The binder covers a largely helical surface of a DUF86 domain-containing protein from Herbaspirillum, where aromatic and aliphatic side chains lie among charged ones. It is an antibody Fv, made of a VH and a VL domain.

Target sequence: MLNSHAQDIASRYMLIVTRLAEMAGANLIVGDLVRAATRNCLVAMHAAGAECAEIRRWVGGLIGEHISSSAIPNARAMDTWVNARNHMEFLLFIEEHDELAGRAGFNAQRAKTFH

Starting Fv: VH: QVQLVQSGAEVKKPGSSVKVSCKASGGDFEEYFIGWVRQAPGQGLEWVGSVFPYYGTPNYARKFQGRVTITADKSSNIAYMELTSLRFEDTAVYYCARAPPLFDHSKRTPYPSRIDVWGQGTTVTVSS VL: QSALTQPPSASGSPGQSVTISCTGTYNNEEYMDYASWYQQHAGKVPKLMIFEAKLRASGVPDRFSGSKSGNTASLTVSGLQAEDEADYYCSSVDDEEKHLVFGGGTKLTVL

In silico complex, binder last:
């Protein structure tokens, strides 16, 4: 299924977003950090051989499980997780579809933006 | 954090047009649908249409096709809904709405999944 | 025009549980997995309560829960409080039209 290297990258991402959600709960602005962490995760997992569908299923599943387990969530922390998933799904979608349209994918942005 | 702020109330005559603006504060404007929902007095919620700012493509509910134009300006984070040939039954509160896209991997076009942020509403009154 | 059917009203006493149903067409069963619920107090803007049939939106207390069975989504309000008195709308994607549609709404009265 998903290889162990890609799984480790996803696990590190989940820890990063957990920390960002804690910062958001403490009234820090984290939106750009969430977007950057999400893009870096997708770029690294793709470089590790994961396909977009595998990333969506694995990372989306981890985030969905986390969101569902909250009893009374801190609103800013919840928004952080929901926004992380939204951005992930957007990036995966444009990678899948803009590549076919000849537009730059997140691989091209990876070398320039997230080294 | 995200807020949608709409233009003010309008009083219009039958046969005229109205254009309502919706300014989004906060990031990620191009990644979310901006939709429009109306509610006539004492009535329920009704979908009008939407635009996905990343692609600029609109989708209109069949009832409004031919009378509505929905656009988005990514540089200003403002979306617009223009409704033409106004009738008395167009009297309603018009809400703009931010809607995360649903990306079904078996389909190539996203569509709005839910409304996570609502504007304050713009009352449009059509009277002679 | 609405393919989603809700009861026009529901009621309960403080502390009780109330369930509001939202039934789609038979052919839209899988799209009910994306059902959402909105609360609207009189004269106020609607607020997202539940999305993807059962996920609570941020800031929504856990006494609000959602579920889905076949082409029917349900909103359950447990531990009913006076402030829960409002109109409740379900929504889902219409696959044919590729946009959201709303149910007719349910007026919840707290007795």

Structures and binding effects alike are computed, and none has been tested by experiment. Numbering is sequential along each chain. Binder residues are marked VH or VL, and unmarked residues belong to the target. Each variant is built on and compared with the reference, the best design so far.

## Variant 1: CDR-H1

What does VH D28S do to binding?

Prediction: Binding is essentially unchanged. VH D28 packs against the target's R35 and forms a salt bridge with it, whereas the short, neutral serine only grazes R35. The charge pair appears dispensable. The starting design remains the reference.

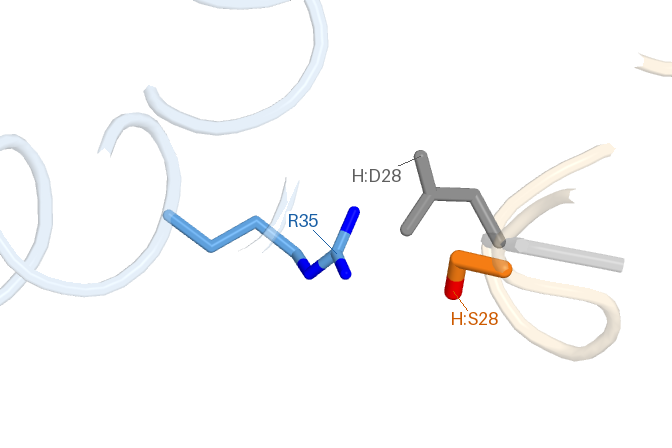
VH D28S near R35, with the old side chain in gray, the new one in orange and target residues in blue. Each close-up shows one of several predicted models, with close polar atoms joined by dashes; only those that persist from model to model count as bonds in the text.

## Variant 2: CDR-L1

How does VL N28D affect the complex?

Prediction: The variant should bind about as well as the reference, which stays. Neither asparagine nor aspartate makes a lasting target contact here, so the added charge has no evident partner.

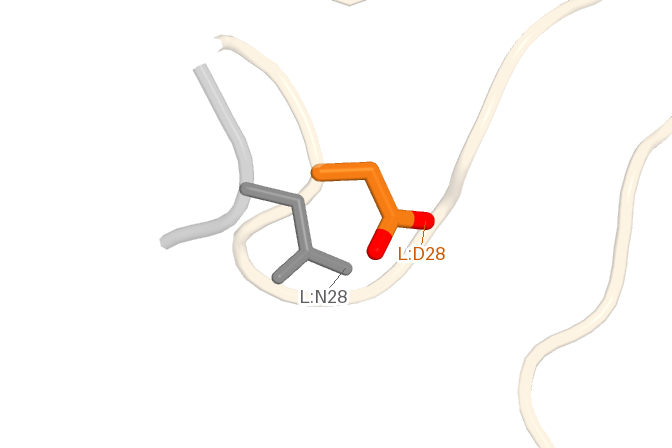
VL N28D, with no target residue close enough to be drawn.

## Variant 3: CDR-H2 and CDR-H3

What follows from VH Y54F/P100D/F103V?

Prediction: This variant is expected to be a much weaker binder and is set aside. VH F103 lies against E89, F90 and F93, but the smaller valine reaches only E89. VH F54 still packs on F90 and I94, though without a hydroxyl it loses the hydrogen bond to D98.

VH D100 hydrogen-bonds to N86, which the proline only brushed, while the pose shifts and VH Y32 loses its hold on N86. Lost aromatic packing is a plausible cause, but the three substitutions cannot be separated here.

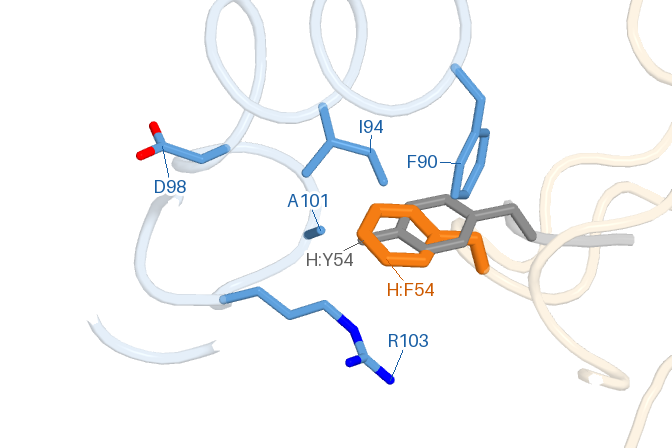
VH Y54F beside F90, I94 and D98.

## Variant 4: CDR-H1

What is the effect of VH D28L?

Prediction: No clear change in binding is expected. Leucine gives up the salt bridge but still packs against R35, whose long side chain offers some nonpolar surface. As with serine, this suggests that the position need not be acidic. The reference stays.

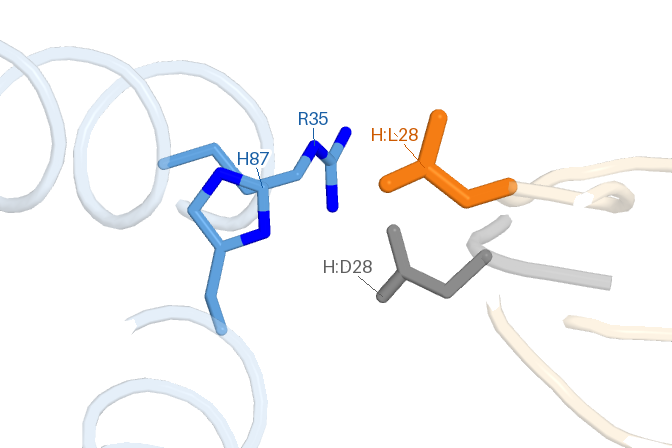
VH D28L near R35 and H87.

## Variant 5: CDR-H3 and CDR-L2

How does VH F103K with VL S58R fare?

Prediction: The pair is predicted to weaken binding greatly and is not kept. Lysine abandons the ring's contacts with E89, F90 and F93 and only skims R56 and E96. VL R58 forms a salt bridge with D79, replacing the serine's hydrogen bond to that residue and its packing on A75 and M78.

The pose shifts. A flexible, charged side chain is probably a poor substitute for a ring against two phenylalanines, although the arginine may also contribute.

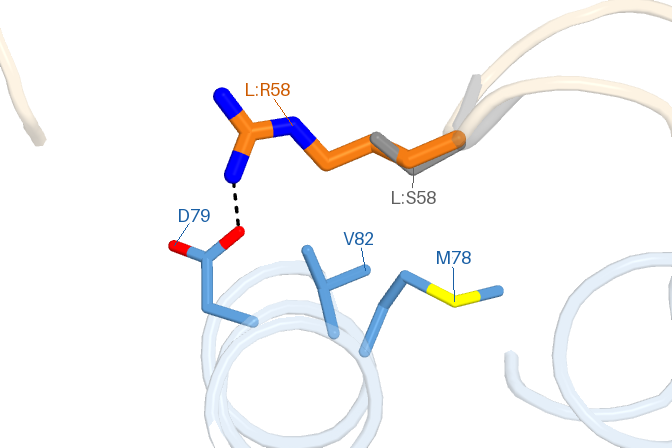
VL S58R near M78, D79 and V82, with the old binder laid onto the new pose.

## Variant 6: the three VH loops

What happens with VH D28S/Y54N/P110Y?

Prediction: A much weaker binder is expected, so the reference stands. VH N54 retains none of the tyrosine's contacts with F90, I94 and D98, and VH S28 loses R35. VH Y110 packs on F93 as the proline did, but the pose shifts and VH Y32 leaves N86.

Since VH D28S alone makes little difference, suspicion falls on the missing ring at VH 54, the extra bulk at VH 110, or both.

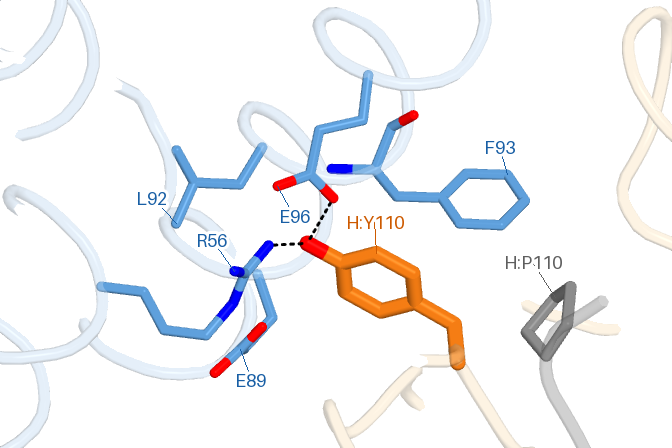
VH P110Y near E89, L92, F93 and E96.

## Variant 7: CDR-H3

What does VH F103T do on its own?

Prediction: It is predicted to weaken binding and is dropped. Threonine makes only glancing contact with R56, E89, F93 and E96, where phenylalanine packed on E89, F90 and F93. New contacts elsewhere, including VH F52 with F93 and a hydrogen bond from VH R114 to N86, do not compensate. This single substitution suggests that the site needs a large nonpolar face.

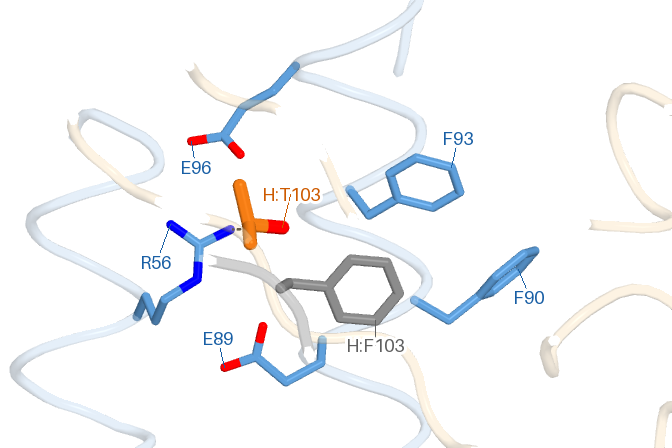
VH F103T among R56, E89, F90, F93 and E96.

## Variant 8: CDR-H3

How does binding respond to VH P101A/H105F?

Prediction: This variant is expected to be a stronger binder and becomes the reference. VH H105 packs only on R56, while phenylalanine also reaches L92, F93 and E96. The more hydrophobic ring seems well suited to the leucine and phenylalanine there.

VH 101 has no steady target contact before or after. Removing its proline could still alter the loop's shape, so the credit belongs to the pair.

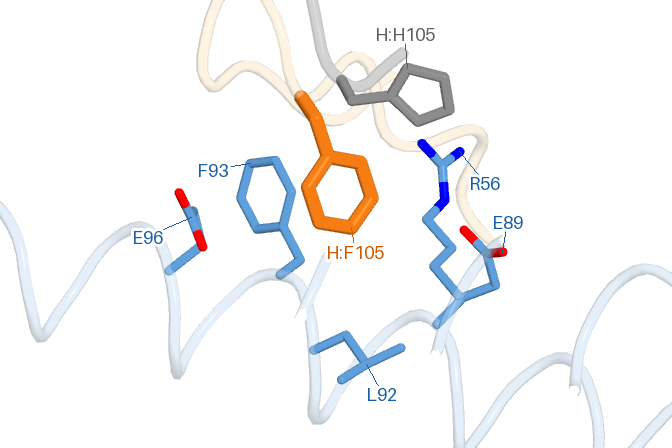
VH H105F beside R56, L92, F93 and E96.

## Variant 9: CDR-L2

What comes of VL A57P?

Prediction: Binding stays at about the same level. Alanine has no steady contact, and proline just brushes A75 and D79. Nearby, VL L55 gains packing on M78, but these changes seem too small to matter. The reference is unchanged.

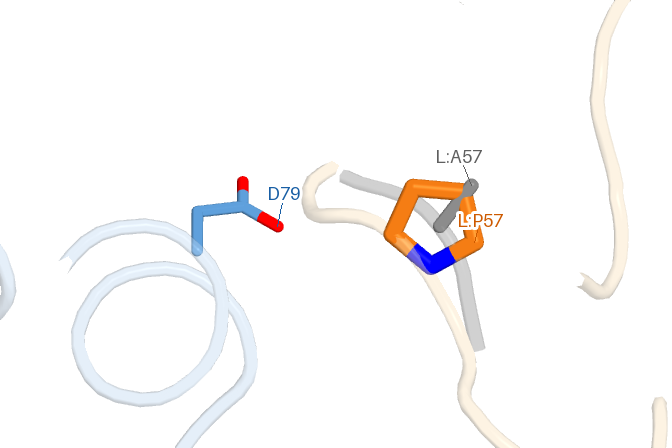
VL A57P near D79, with the old binder laid onto the new pose.

## Variant 10: CDR-H2

What does VH Y54F do on its own?

Prediction: It is expected neither to strengthen nor to weaken binding appreciably, and is not kept. The ring stays on F90 and I94 while the hydrogen bond to D98 disappears, so the hydroxyl appears to add little. This points toward the CDR-H3 substitutions as the source of the loss in variant 3.

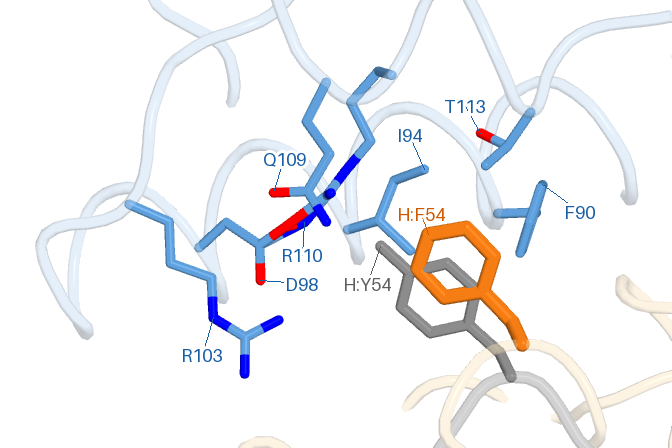
VH Y54F with F90, I94 and D98.

## Variant 11: CDR-H3

How does VH P100N change the picture?

Prediction: The substitution is predicted to strengthen binding, and the variant becomes the reference. Asparagine, like proline, makes only faint contact with N86, so its own contacts do not explain the gain. Elsewhere VH F105 adds packing on E89 and VL L55 on M78, while VL S58 leaves A75.

Replacing the rigid proline may let the loop settle differently. That need not hold for every replacement, since aspartate here was part of the predicted loss in variant 3.

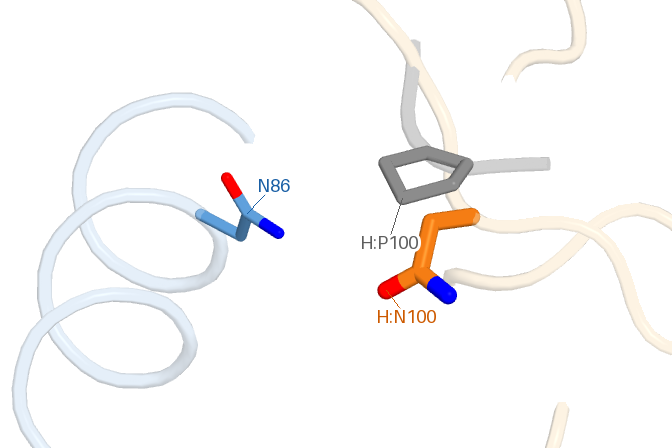
VH P100N next to N86.

## Variant 12: CDR-H1, CDR-H2 and CDR-L2

What results from VH D28Y/P53I with VL A57P?

Prediction: A stronger binder is expected, and all three substitutions are carried into the new reference. In the previous reference, VH D28 no longer holds R35 steadily and VH P53 has no steady contact either. Now VH Y28 packs on R35 and H87, and VH I53 on F114 near the target's C-terminus.

VL P57 grazes A75 and D79, where alanine grazed only A75. VH E30 also gains packing on F90, and VL S58 on A75 and R76. The larger VH side chains plausibly help by covering more surface, especially as VL A57P made little difference earlier, but neither is tested alone.

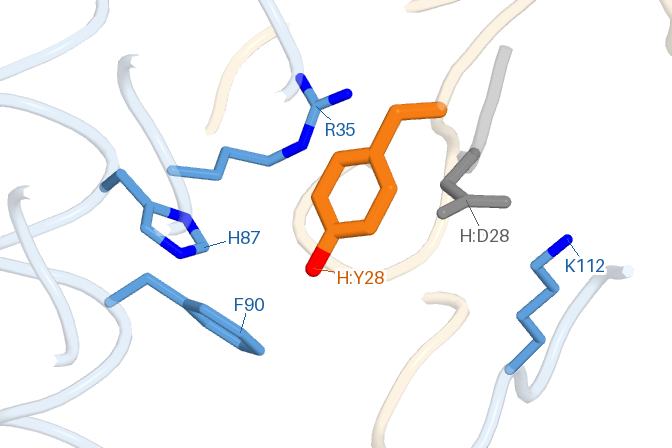
VH D28Y near R35, H87 and F90.

## Variant 13: the three VH loops

What is the outcome of VH F29Y/Y54F/R114L?

Prediction: Together they are predicted to weaken binding, so the reference stays. VH F29 packs on the target's F114, but tyrosine instead hydrogen-bonds to D32 and packs on R35, and neighboring VH Y28 loses H87. VH F54 keeps F90 and I94 and adds T113.

VH L114 removes a positive charge close to R85 but makes no steady contact. Relieving that apparent repulsion is not enough. The lost packing on the target's F114 may be responsible, though no variant isolates it.

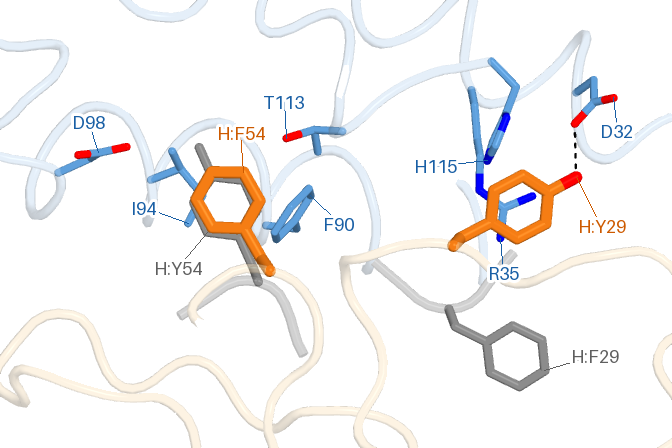
VH Y54F and VH F29Y with D32, R35, F90, I94 and T113.

## Variant 14: CDR-L2

What does VL P57V do?

Prediction: The variant is expected to bind much like the reference and is not adopted. Proline grazes A75 and D79, and valine only A75. Neighboring VL S58 loses its packing on R76 and its hydrogen bonds to D79 at no clear cost, suggesting that this edge of the interface is forgiving.

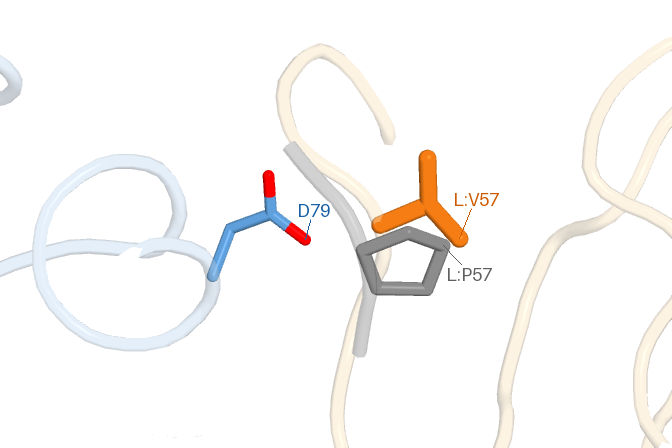
VL P57V near D79.

## Variant 15: CDR-H1 and CDR-H2

How does VH Y28D/I53F/Y54I compare?

Prediction: It is expected to be a weaker binder and is set aside. Aspartate at VH 28 only skims R35, giving up the tyrosine's packing on R35 and H87. VH F53, though larger than isoleucine, loses contact with F114. VH I54 keeps F90 but trades I94 for the target's R103.

VH K107 also loses its backbone hydrogen bond to H97. Shape seems to matter as well as hydrophobicity, but each substitution's share is unknown.

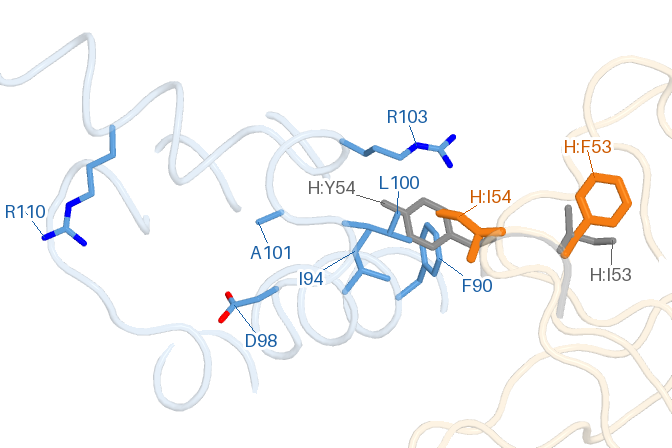
VH Y54I and VH I53F near the target's F90, I94 and R103.

## Variant 16: CDR-H3

What happens with VH R108P?

Prediction: Binding is left roughly as it was. Arginine lightly touches F93, H97 and E99, and proline only F93 and H97, so little is given up. In CDR-H1, packing on H87 gives way to a hydrogen bond from VH Y28 to D32 and a salt bridge from VH E31 to R35. The reference stays.

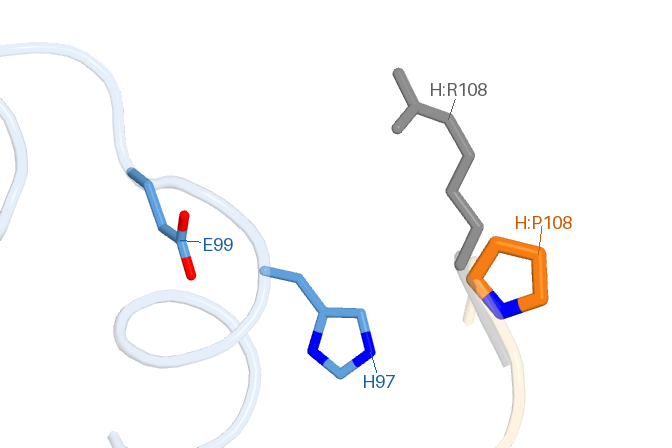
VH R108P near H97 and E99.

## Variant 17: CDR-H3

What is the effect of VH F103E?

Prediction: This substitution is predicted to weaken binding sharply and is not kept. Glutamate forms a salt bridge with R56 and still touches F93, but loses E89 and F90 and sits close to the like-charged E96. VH F105 also loses its packing on E89, L92 and F93. The ring at VH 103 apparently supports its neighbor as well as covering the target, which a salt bridge cannot do.

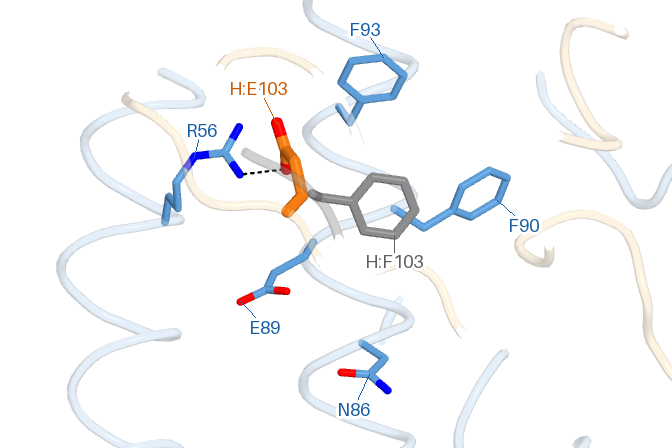
VH F103E among R56, E89, F90 and F93.

## What this target wants from a binder

The best design overall is variant 12, expected to be a much stronger binder than the starting Fv, with a confidently modeled interface. It carries VH D28Y/P53I/P100N/P101A/H105F and VL A57P.

Final Fv: VH: QVQLVQSGAEVKKPGSSVKVSCKASGGYFEEYFIGWVRQAPGQGLEWVGSVFIYYGTPNYARKFQGRVTITADKSSNIAYMELTSLRFEDTAVYYCARANALFDFSKRTPYPSRIDVWGQGTTVTVSS VL: QSALTQPPSASGSPGQSVTISCTGTYNNEEYMDYASWYQQHAGKVPKLMIFEAKLRPSGVPDRFSGSKSGNTASLTVSGLQAEDEADYYCSSVDDEEKHLVFGGGTKLTVL

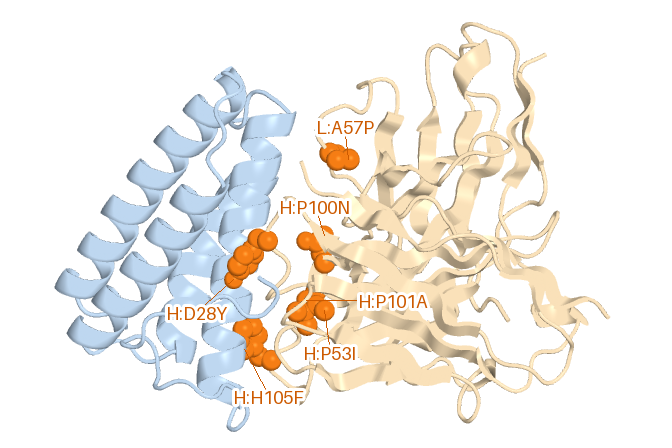
The whole final complex, with the target in pale blue, the binder in pale orange and side chains that differ from the start as orange spheres.

Above all, the predictions favor aromatic packing on the helix bearing F90, L92, F93 and I94. Phenylalanine at VH 103 has the clearest support, since every variant replacing it is expected to be a weaker binder. They also favor phenylalanine at VH 105 together with alanine at VH 101, and asparagine over proline at VH 100. At VH 54, either tyrosine or phenylalanine serves against F90 and I94.

With less certainty, because these positions change in groups, the predictions favor tyrosine at VH 28 against R35 and H87, and VH F29 and VH I53 against the target's F114. The salt bridge from VL E52 to R85 is present in both the starting and final designs but is never tested. VL 28, VL 57 and VH 108 tolerate the substitutions tried.

The predictions argue against small or charged side chains at VH 103 and, more tentatively, against giving up the ring at VH 54. They give no support to trading packing on the target's aromatic residues for a new salt bridge or hydrogen bond.